# An antibody Fv at the surface of 7,8-dihydroneopterin aldolase

The starting design is an antibody Fv that lies across helices and adjoining loops of 7,8-dihydroneopterin aldolase from a Gemmatimonadota bacterium.

Target: MSELARITLSDMGVMGFHGHLAAEKELGQRFELDVELYVDVDAAGESDNLDDAVNYEKVYKLVESIVADNRFNLLEALATEIADTVYEEFDVEGLTLRIRKPHVPYCPNLGHVEIEVERGRTAE

Starting design: VH: EVQLVQSGPELKKPGASVKVSCKASGYTFTDYGINWVRQAPGQGLEWMGWILPFADTTTYADDFKGRFVFSLDTSVSTAYLQISSLKAEDTAVYYCERRGYESNWGQGTLVTVSS VL: DIQVTQSPSSLSASVGDRVTITCITSTDTHSNINWYQQKPGKVPKLLISGMDYLLPGVPSRFSGSGSGTDFTLTISSLQPEDVATYYCLQNKRFKGTFGQGTKVEIK

Co-folded model of the target and the binder:
Amino acid sequence: MSELARITLSDMGVMGFHGHLAAEKELGQRFELDVELYVDVDAAGESDNLDDAVNYEKVYKLVESIVADNRFNLLEALATEIADTVYEEFDVEGLTLRIRKPHVPYCPNLGHVEIEVERGRTAE
Amino acid sequence: EVQLVQSGPELKKPGASVKVSCKASGYTFTDYGINWVRQAPGQGLEWMGWILPFADTTTYADDFKGRFVFSLDTSVSTAYLQISSLKAEDTAVYYCERRGYESNWGQGTLVTVSS
Amino acid sequence: DIQVTQSPSSLSASVGDRVTITCITSTDTHSNINWYQQKPGKVPKLLISGMDYLLPGVPSRFSGSGSGTDFTLTISSLQPEDVATYYCLQNKRFKGTFGQGTKVEIK
Repeated sequence: MSELARITLSDMGVMGFHGHLAAEKELGQRFELDVELYVDVDAAGESDNLDDAVNYEKVYKLVESIVADNRFNLLEALATEIADTVYEEFDVEGLTLRIRKPHVPYCPNLGHVEIEVERGRTAE
Repeated sequence: EVQLVQSGPELKKPGASVKVSCKASGYTFTDYGINWVRQAPGQGLEWMGWILPFADTTTYADDFKGRFVFSLDTSVSTAYLQISSLKAEDTAVYYCERRGYESNWGQGTLVTVSS
Repeated sequence: DIQVTQSPSSLSASVGDRVTITCITSTDTHSNINWYQQKPGKVPKLLISGMDYLLPGVPSRFSGSGSGTDFTLTISSLQPEDVATYYCLQNKRFKGTFGQGTKVEIK
């Protein structure tokens, strides 16, 4: 079993139109995301070859487009869509995705809600 | 105002190649993906695939893997669809669409393949 | 690829009739269904995003609903300008599939 390295894309702010309320779907809000990519240490470290490495700039742009281009009612559905798409499109051992929604209807004293999903092998 | 302006109609013989262009304006080209959609005469819409300009990430529908190639020139905000080894059944209108929460379609490019 | 079955293939109705178009997907799309209208000789136009959100400028007689794998576009009172072919699109994991279309005509 190979050792894993973690590449973390932190605090990605993206405007999106997700939520079940009409105002959320029309006005949108700024979601914040973290993406942790788990890759094989030996493959990444030995090759020093861009074609063999996971291109986190492409991951960033794909995630950004998913958040901006869709309307989901539930934060869980958005999280599932992002995680499954990234895991399917990139050759990673695993990933962890976190999404923070800053405006929670009817919960005025809550700073945000966060959902975390995982795919594949994550830190051991 | 978002606009997608496609190249003009093409008349080709079987076996030839064609390259359809889709020039975008009115938005930051690298922020949005481009869908390609085919509509054969009298038929429905067929989703061909998608390309994300900055990442050069592409996805093709199964029926369009092979002879159909998406590409970009970000310096002129233009997406391209190239079809090689043209067949009569490739006769259709080809649309580009900016992916997003609003509808932004090119005007369509008629490609006619006949001998 | 996810399969999408749209019904009916065509329909003819009178002005003022309620029209219902159904879209069934082979797997749960998490309500990620768009509806498009294509009038004769025109480019397609997005009417509804995310199953039930009407785009600006779309008449309120249009509505979308559904869950899981079953989705519906409804025109509550058909008007002459609604003559068009309607398509659903599922777009899960950026791999789209259009339904085959429903042609709506006035009797």

All structures and binding changes here come from computer prediction, not laboratory measurement. Residues are numbered sequentially along each chain, not by an antibody scheme.

The heavy-chain CDR-H2 loop rests on the target helix bearing Lys61 and Leu62. The light chain surrounds the target loop from Asn70 to Phe72 and reaches an acidic patch at Glu81, Asp84 and Glu88. Heavy-chain CDR-H3 meets target Phe17 and Arg71.

## Around target Arg71 and Lys61

The first variant swaps light-chain tyrosine 53 to phenylalanine in CDR-L2, where the tyrosine lies against target Lys25, Glu26 and Arg71. With this swap installed, the Fv is predicted to be an equivalent binder. Phenylalanine keeps the same neighbours, suggesting that the ring matters more than its hydroxyl. The starting sequence remains the working design.

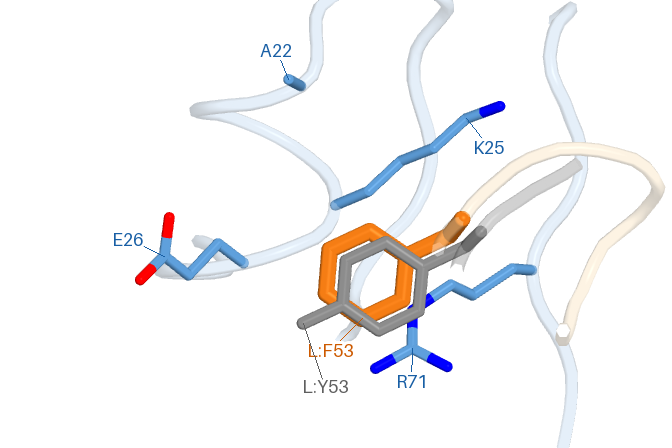
Light-chain tyrosine 53 (gray) to phenylalanine (orange), with target Lys25, Glu26 and Arg71 in blue. The close-ups each come from a single predicted structure, whose polar contacts are dashed; some don't hold up in repeat predictions, and the text doesn't count them.

Next comes heavy-chain leucine 52 to arginine, at a CDR-H2 position touching target Lys61 and Leu62. As far as predicted binding goes, the swap is detrimental. Arginine meets target Ser65 instead, and heavy-chain Asp31, Trp50 and Ala55 lose contacts along the helix. A long, positive side chain probably fits poorly beside target Lys61, and leucine stays.

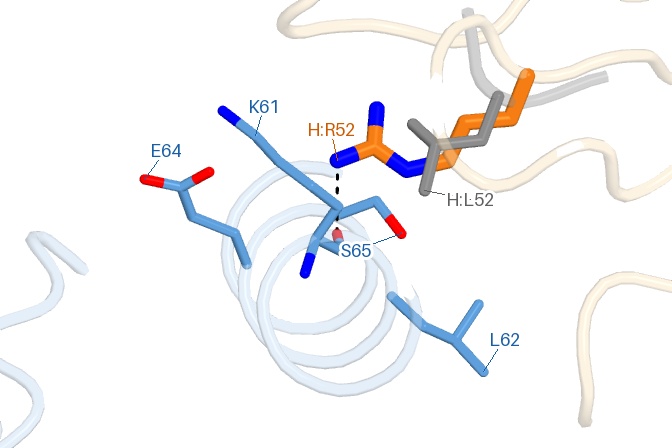
Heavy-chain leucine 52 to arginine, with target Lys61, Leu62, Glu64 and Ser65.

Swapping light-chain serine 49 to phenylalanine replaces a framework residue that hydrogen-bonds to target Arg71. What this does, in the model, is greatly reduce binding. No reliable pose emerges, so there are no new contacts to interpret. The ring cannot make serine's hydrogen bond and may be too bulky; serine is retained.

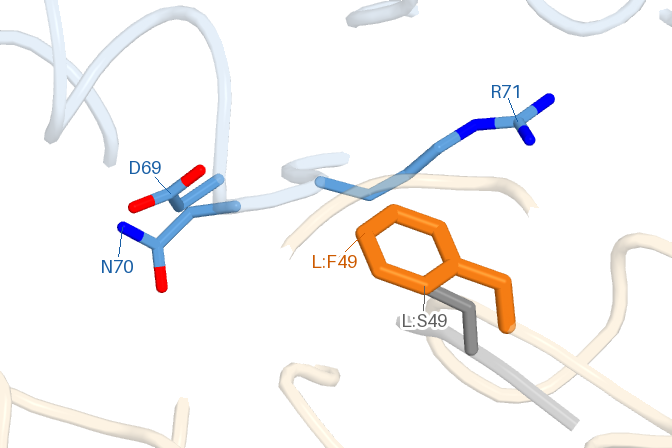
Light-chain serine 49 to phenylalanine, with target Asp69, Asn70 and Arg71.

In CDR-H1, heavy-chain threonine 30 to leucine alters a residue that only grazes target Lys61. If this swap is made, binding is expected to be comparable. Leucine finds no lasting partner, so the position seems peripheral, and the working design is unchanged.

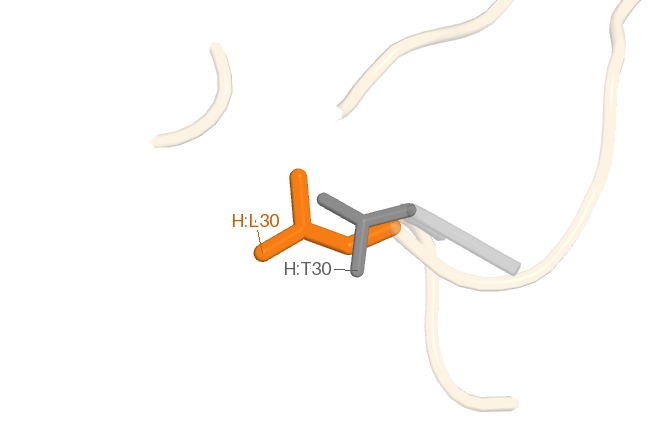
Heavy-chain threonine 30 to leucine, with no target residue near enough to draw.

## Facing target Asp69 and Asn70

Heavy-chain arginine 99 to lysine changes a CDR-H3 residue that scarcely reaches target Asp69. Binding rises, according to the model. Lysine settles against that aspartate and forms a salt bridge. Since both side chains are positive, the gain probably reflects a better fit for lysine's smaller tip.

Elsewhere, light-chain Asn91 gains a hydrogen bond to target Asn70, light-chain Phe94 reaches target Asp69, and light-chain Lys95 pairs with target Glu89. Heavy-chain Asp31 loses its salt bridge to target Lys61. Heavy-chain Lys99 joins the working design.

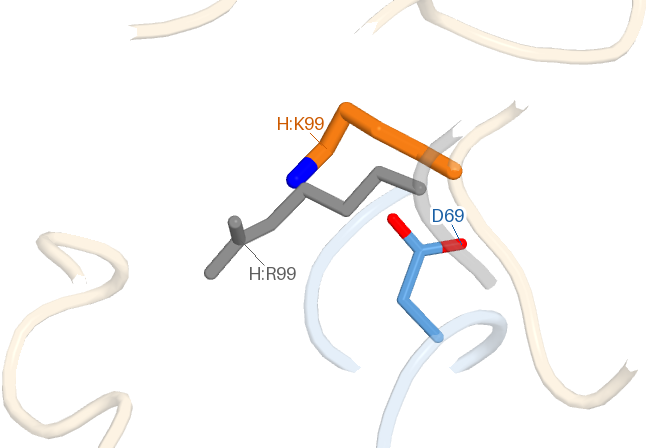
Heavy-chain arginine 99 to lysine, with target Asp69.

Light-chain asparagine 91 to histidine replaces the CDR-L3 residue now bonded to target Asn70. This is predicted to make the Fv a much looser binder than the working design. Histidine keeps the bond, but light-chain Asn32 loses its own bond to target Asn70, and the salt bridges of heavy-chain Lys99 and light-chain Lys95 disappear. The larger ring may displace its polar neighbours, and asparagine stays.

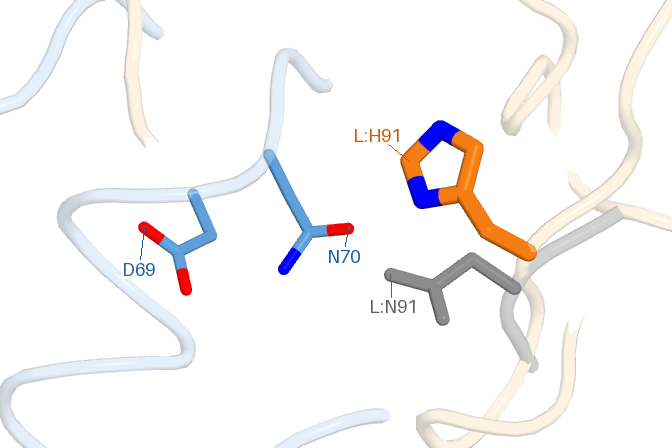
Light-chain asparagine 91 to histidine, with target Asp69 and Asn70.

## The light-chain rings and CDR-H2

Light-chain tyrosine 53 to phenylalanine returns in the new background. The tyrosine still touches target Lys25, Glu26 and Arg71, and now also hydrogen-bonds to Glu26. With phenylalanine installed, the model again expects an equivalent binder. The ring contacts survive without the hydrogen bond, which therefore seems to add little. Tyrosine remains.

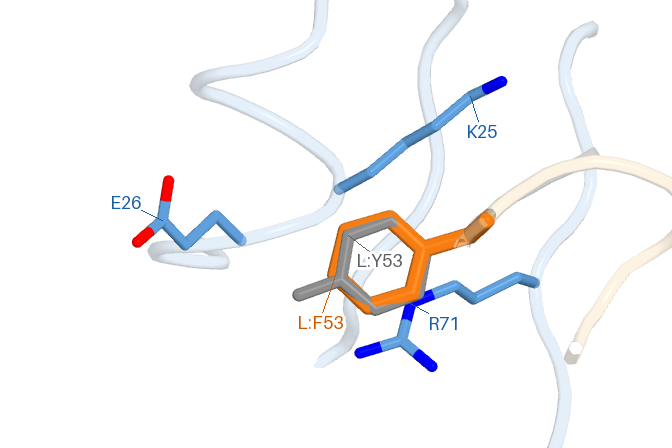
Light-chain tyrosine 53 to phenylalanine, with target Lys25, Glu26 and Arg71.

In CDR-L1, light-chain histidine 30 to tyrosine enlarges a ring resting on target Phe72. For computed binding, the swap is neutral and is not carried forward. Tyrosine keeps that contact and adds target Thr80, apparently too little extra surface to matter.

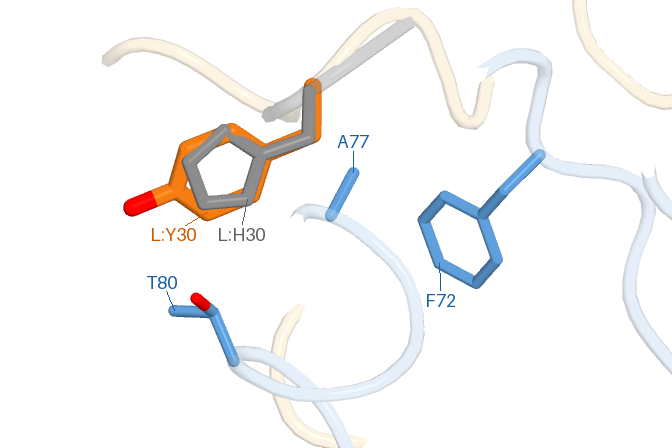
Light-chain histidine 30 to tyrosine, with target Phe72, Ala77 and Thr80.

Heavy-chain alanine 55 to leucine changes a CDR-H2 residue tucked against target Lys58. Its effect, basically, is to reduce predicted binding. Leucine hardly meets that lysine, and heavy-chain Trp50 leaves target Leu62. The heavy-chain Lys99 salt bridge and light-chain Asn91 hydrogen bond also go, suggesting that the added bulk shifts the whole Fv. Alanine is kept.

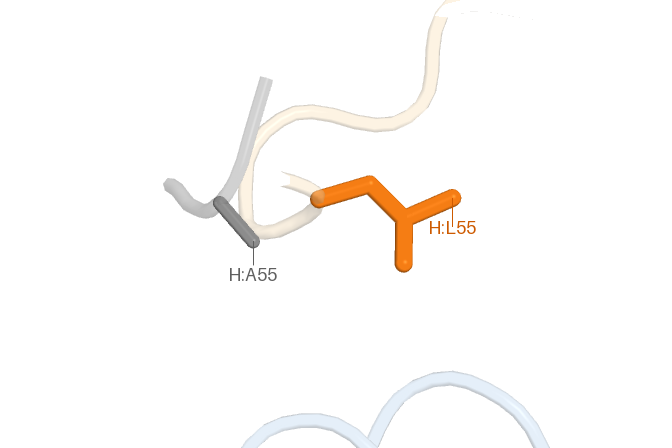
Heavy-chain alanine 55 to leucine, with the old binder overlaid on the new pose and no target residue near enough to draw.

## CDR-H3 at the end of the helix

Heavy-chain glycine 100 to asparagine adds a side chain where glycine just brushes target Asp69. If this swap is made, binding is expected to be poorer. Asparagine lies against the aspartate, while heavy-chain Lys99 loses its hold there and light-chain Asn91 loses its hydrogen bond. The heavy-chain Asp31 salt bridge returns, but apparently cannot compensate.

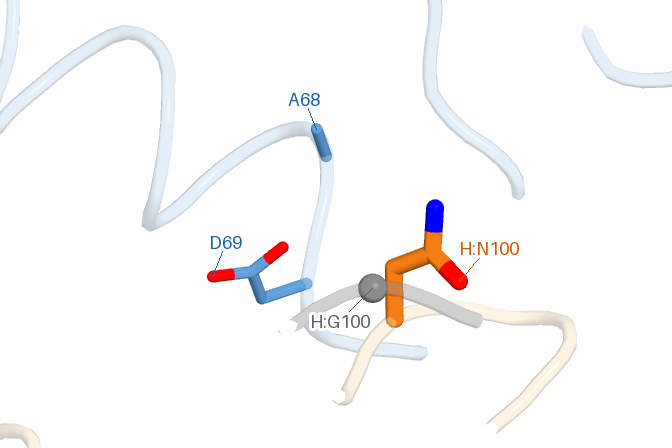
Heavy-chain glycine 100 to asparagine, with target Ala68 and Asp69.

Heavy-chain glycine 100 to aspartate starts from the same glycine beside target Asp69. Modelled binding drops. The new side chain touches target Ala68, heavy-chain Lys99 trades its salt bridge for a hydrogen bond to the backbone of target Asp69, and the light-chain Asn91 bond is lost. Repulsion between the aspartates may contribute, though it cannot explain the asparagine result.

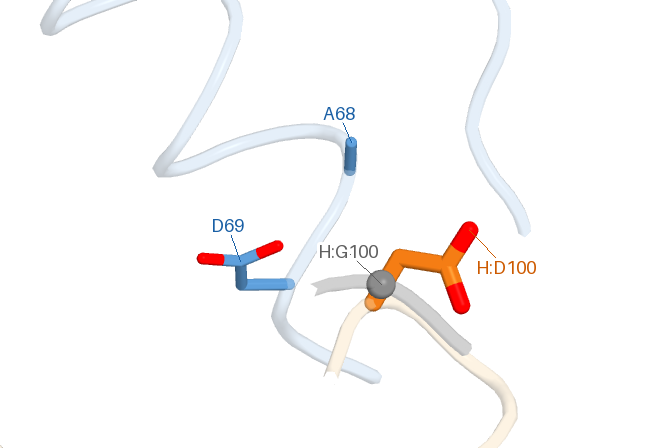
Heavy-chain glycine 100 to aspartate, with target Ala68 and Asp69.

Heavy-chain glycine 100 to tryptophan puts an aromatic ring at this marginal contact with target Asp69. The prediction is a looser binder than the working design. Tryptophan leans on target Ala68, while the heavy-chain Lys99 and light-chain Lys95 salt bridges and the light-chain Asn91 bond vanish. Polar, acidic and aromatic replacements all disturb the same network, so lack of room or a need for glycine's flexible backbone is the likely cause. Glycine stays.

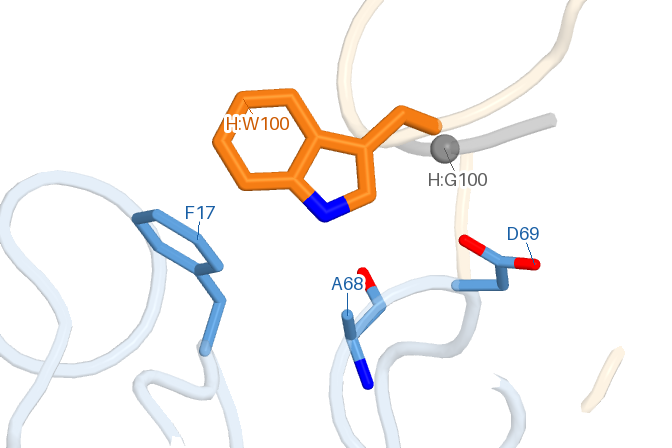
Heavy-chain glycine 100 to tryptophan, with target Phe17, Ala68 and Asp69.

## Across the helices to target Phe17

Light-chain phenylalanine 94 to arginine replaces a CDR-L3 residue that covers target Leu62, Ser65, Ile66 and Asp69, with a backbone hydrogen bond to Glu81. With arginine installed, the Fv is predicted to bind about as well.

Arginine pairs with target Asp69, but heavy-chain Lys99 and light-chain Lys95 lose their salt bridges. Heavy-chain Asp31, Phe54 and Thr57 gain contacts with target Lys61, Glu57 and Glu89, respectively. Gains and losses appear to cancel, and phenylalanine remains.

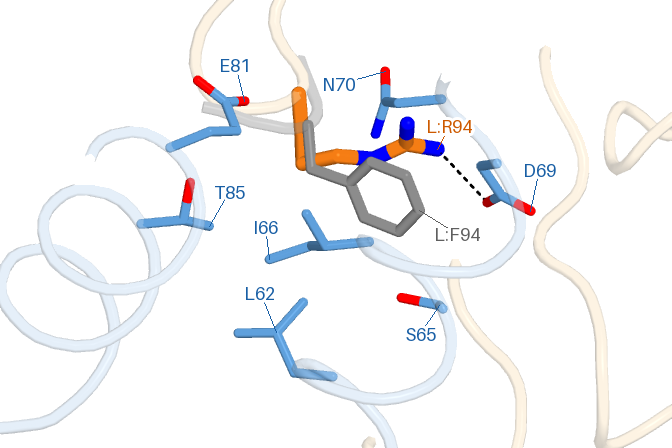
Light-chain phenylalanine 94 to arginine, with target Leu62, Ser65, Ile66, Asp69 and Glu81.

In CDR-H2, heavy-chain threonine 59 to methionine changes a residue in faint contact with target Glu89. As far as predicted binding goes, the swap is beneficial. Methionine rests against the glutamate, plausibly because its longer, flexible side chain can reach the nonpolar stem beneath the charge. Heavy-chain Met59 enters the working design.

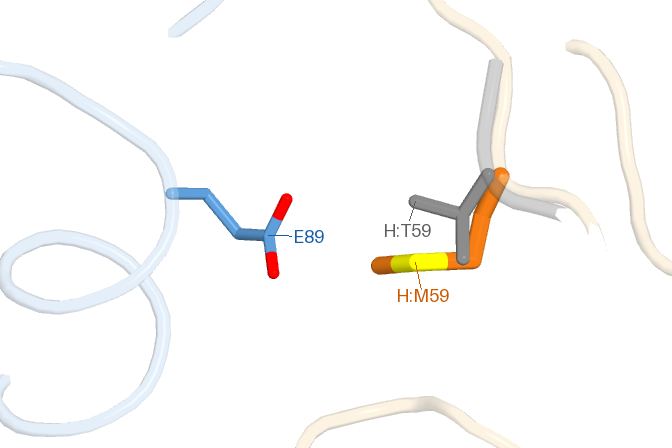
Heavy-chain threonine 59 to methionine, with target Glu89.

Heavy-chain tyrosine 101 to isoleucine replaces a CDR-H3 ring that now contacts only target Phe17. What this does, in the model, is boost binding. Isoleucine keeps that contact and adds target Asp69, Asn70 and Arg71, suggesting that a compact, branched shape nestles better against the loop. Heavy-chain Ala55 leaves target Lys58, and heavy-chain Lys99 sits less snugly on target Asp69 but keeps its salt bridge. The swap is carried forward.

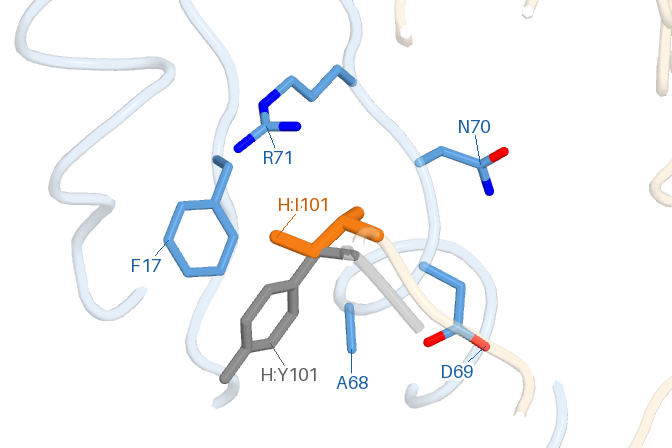
Heavy-chain tyrosine 101 to isoleucine, with target Phe17, Asp69, Asn70 and Arg71.

## The whole interface

The best design combines three heavy-chain swaps: arginine 99 to lysine, threonine 59 to methionine and tyrosine 101 to isoleucine. It is predicted to bind far better than the starting design, with a confidently modelled interface.

Final design: VH: EVQLVQSGPELKKPGASVKVSCKASGYTFTDYGINWVRQAPGQGLEWMGWILPFADTTMYADDFKGRFVFSLDTSVSTAYLQISSLKAEDTAVYYCERKGIESNWGQGTLVTVSS VL: DIQVTQSPSSLSASVGDRVTITCITSTDTHSNINWYQQKPGKVPKLLISGMDYLLPGVPSRFSGSGSGTDFTLTISSLQPEDVATYYCLQNKRFKGTFGQGTKVEIK

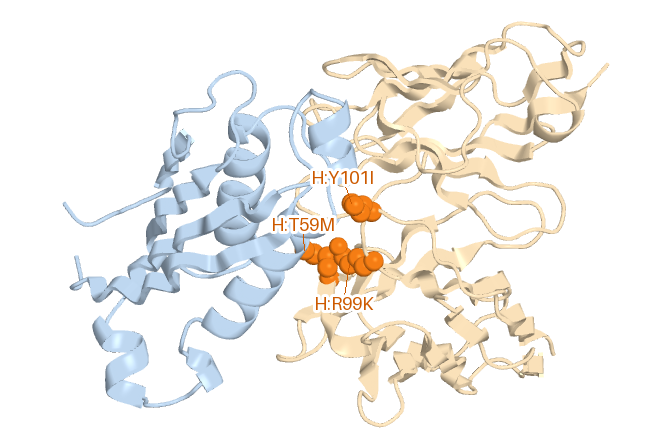
The final complex, with the target pale blue, the binder pale orange and the changed side chains as orange spheres.

The predictions favor a binder organised around target Asp69 to Arg71. Lysine at heavy-chain 99 pairs with the aspartate, while small polar residues, light-chain Asn32, Asn91 and Ser49, hydrogen-bond to the loop. Nonpolar side chains complete the fit: a branched one at heavy-chain 101, a long one at heavy-chain 59 and leucine at heavy-chain 52. Light-chain Arg93 and Lys95 supply positive charge to the target's acidic helix, although no variant tests them directly.

Light-chain positions 30, 53 and 94 tolerate the swaps tried, without predicted gain. The predictions argue against bulky rings at light-chain 49 and 91, arginine at heavy-chain 52, leucine at heavy-chain 55 and replacing heavy-chain Gly100. An added contact appears to be worth little if it disrupts the polar network at target Asp69 and Asn70.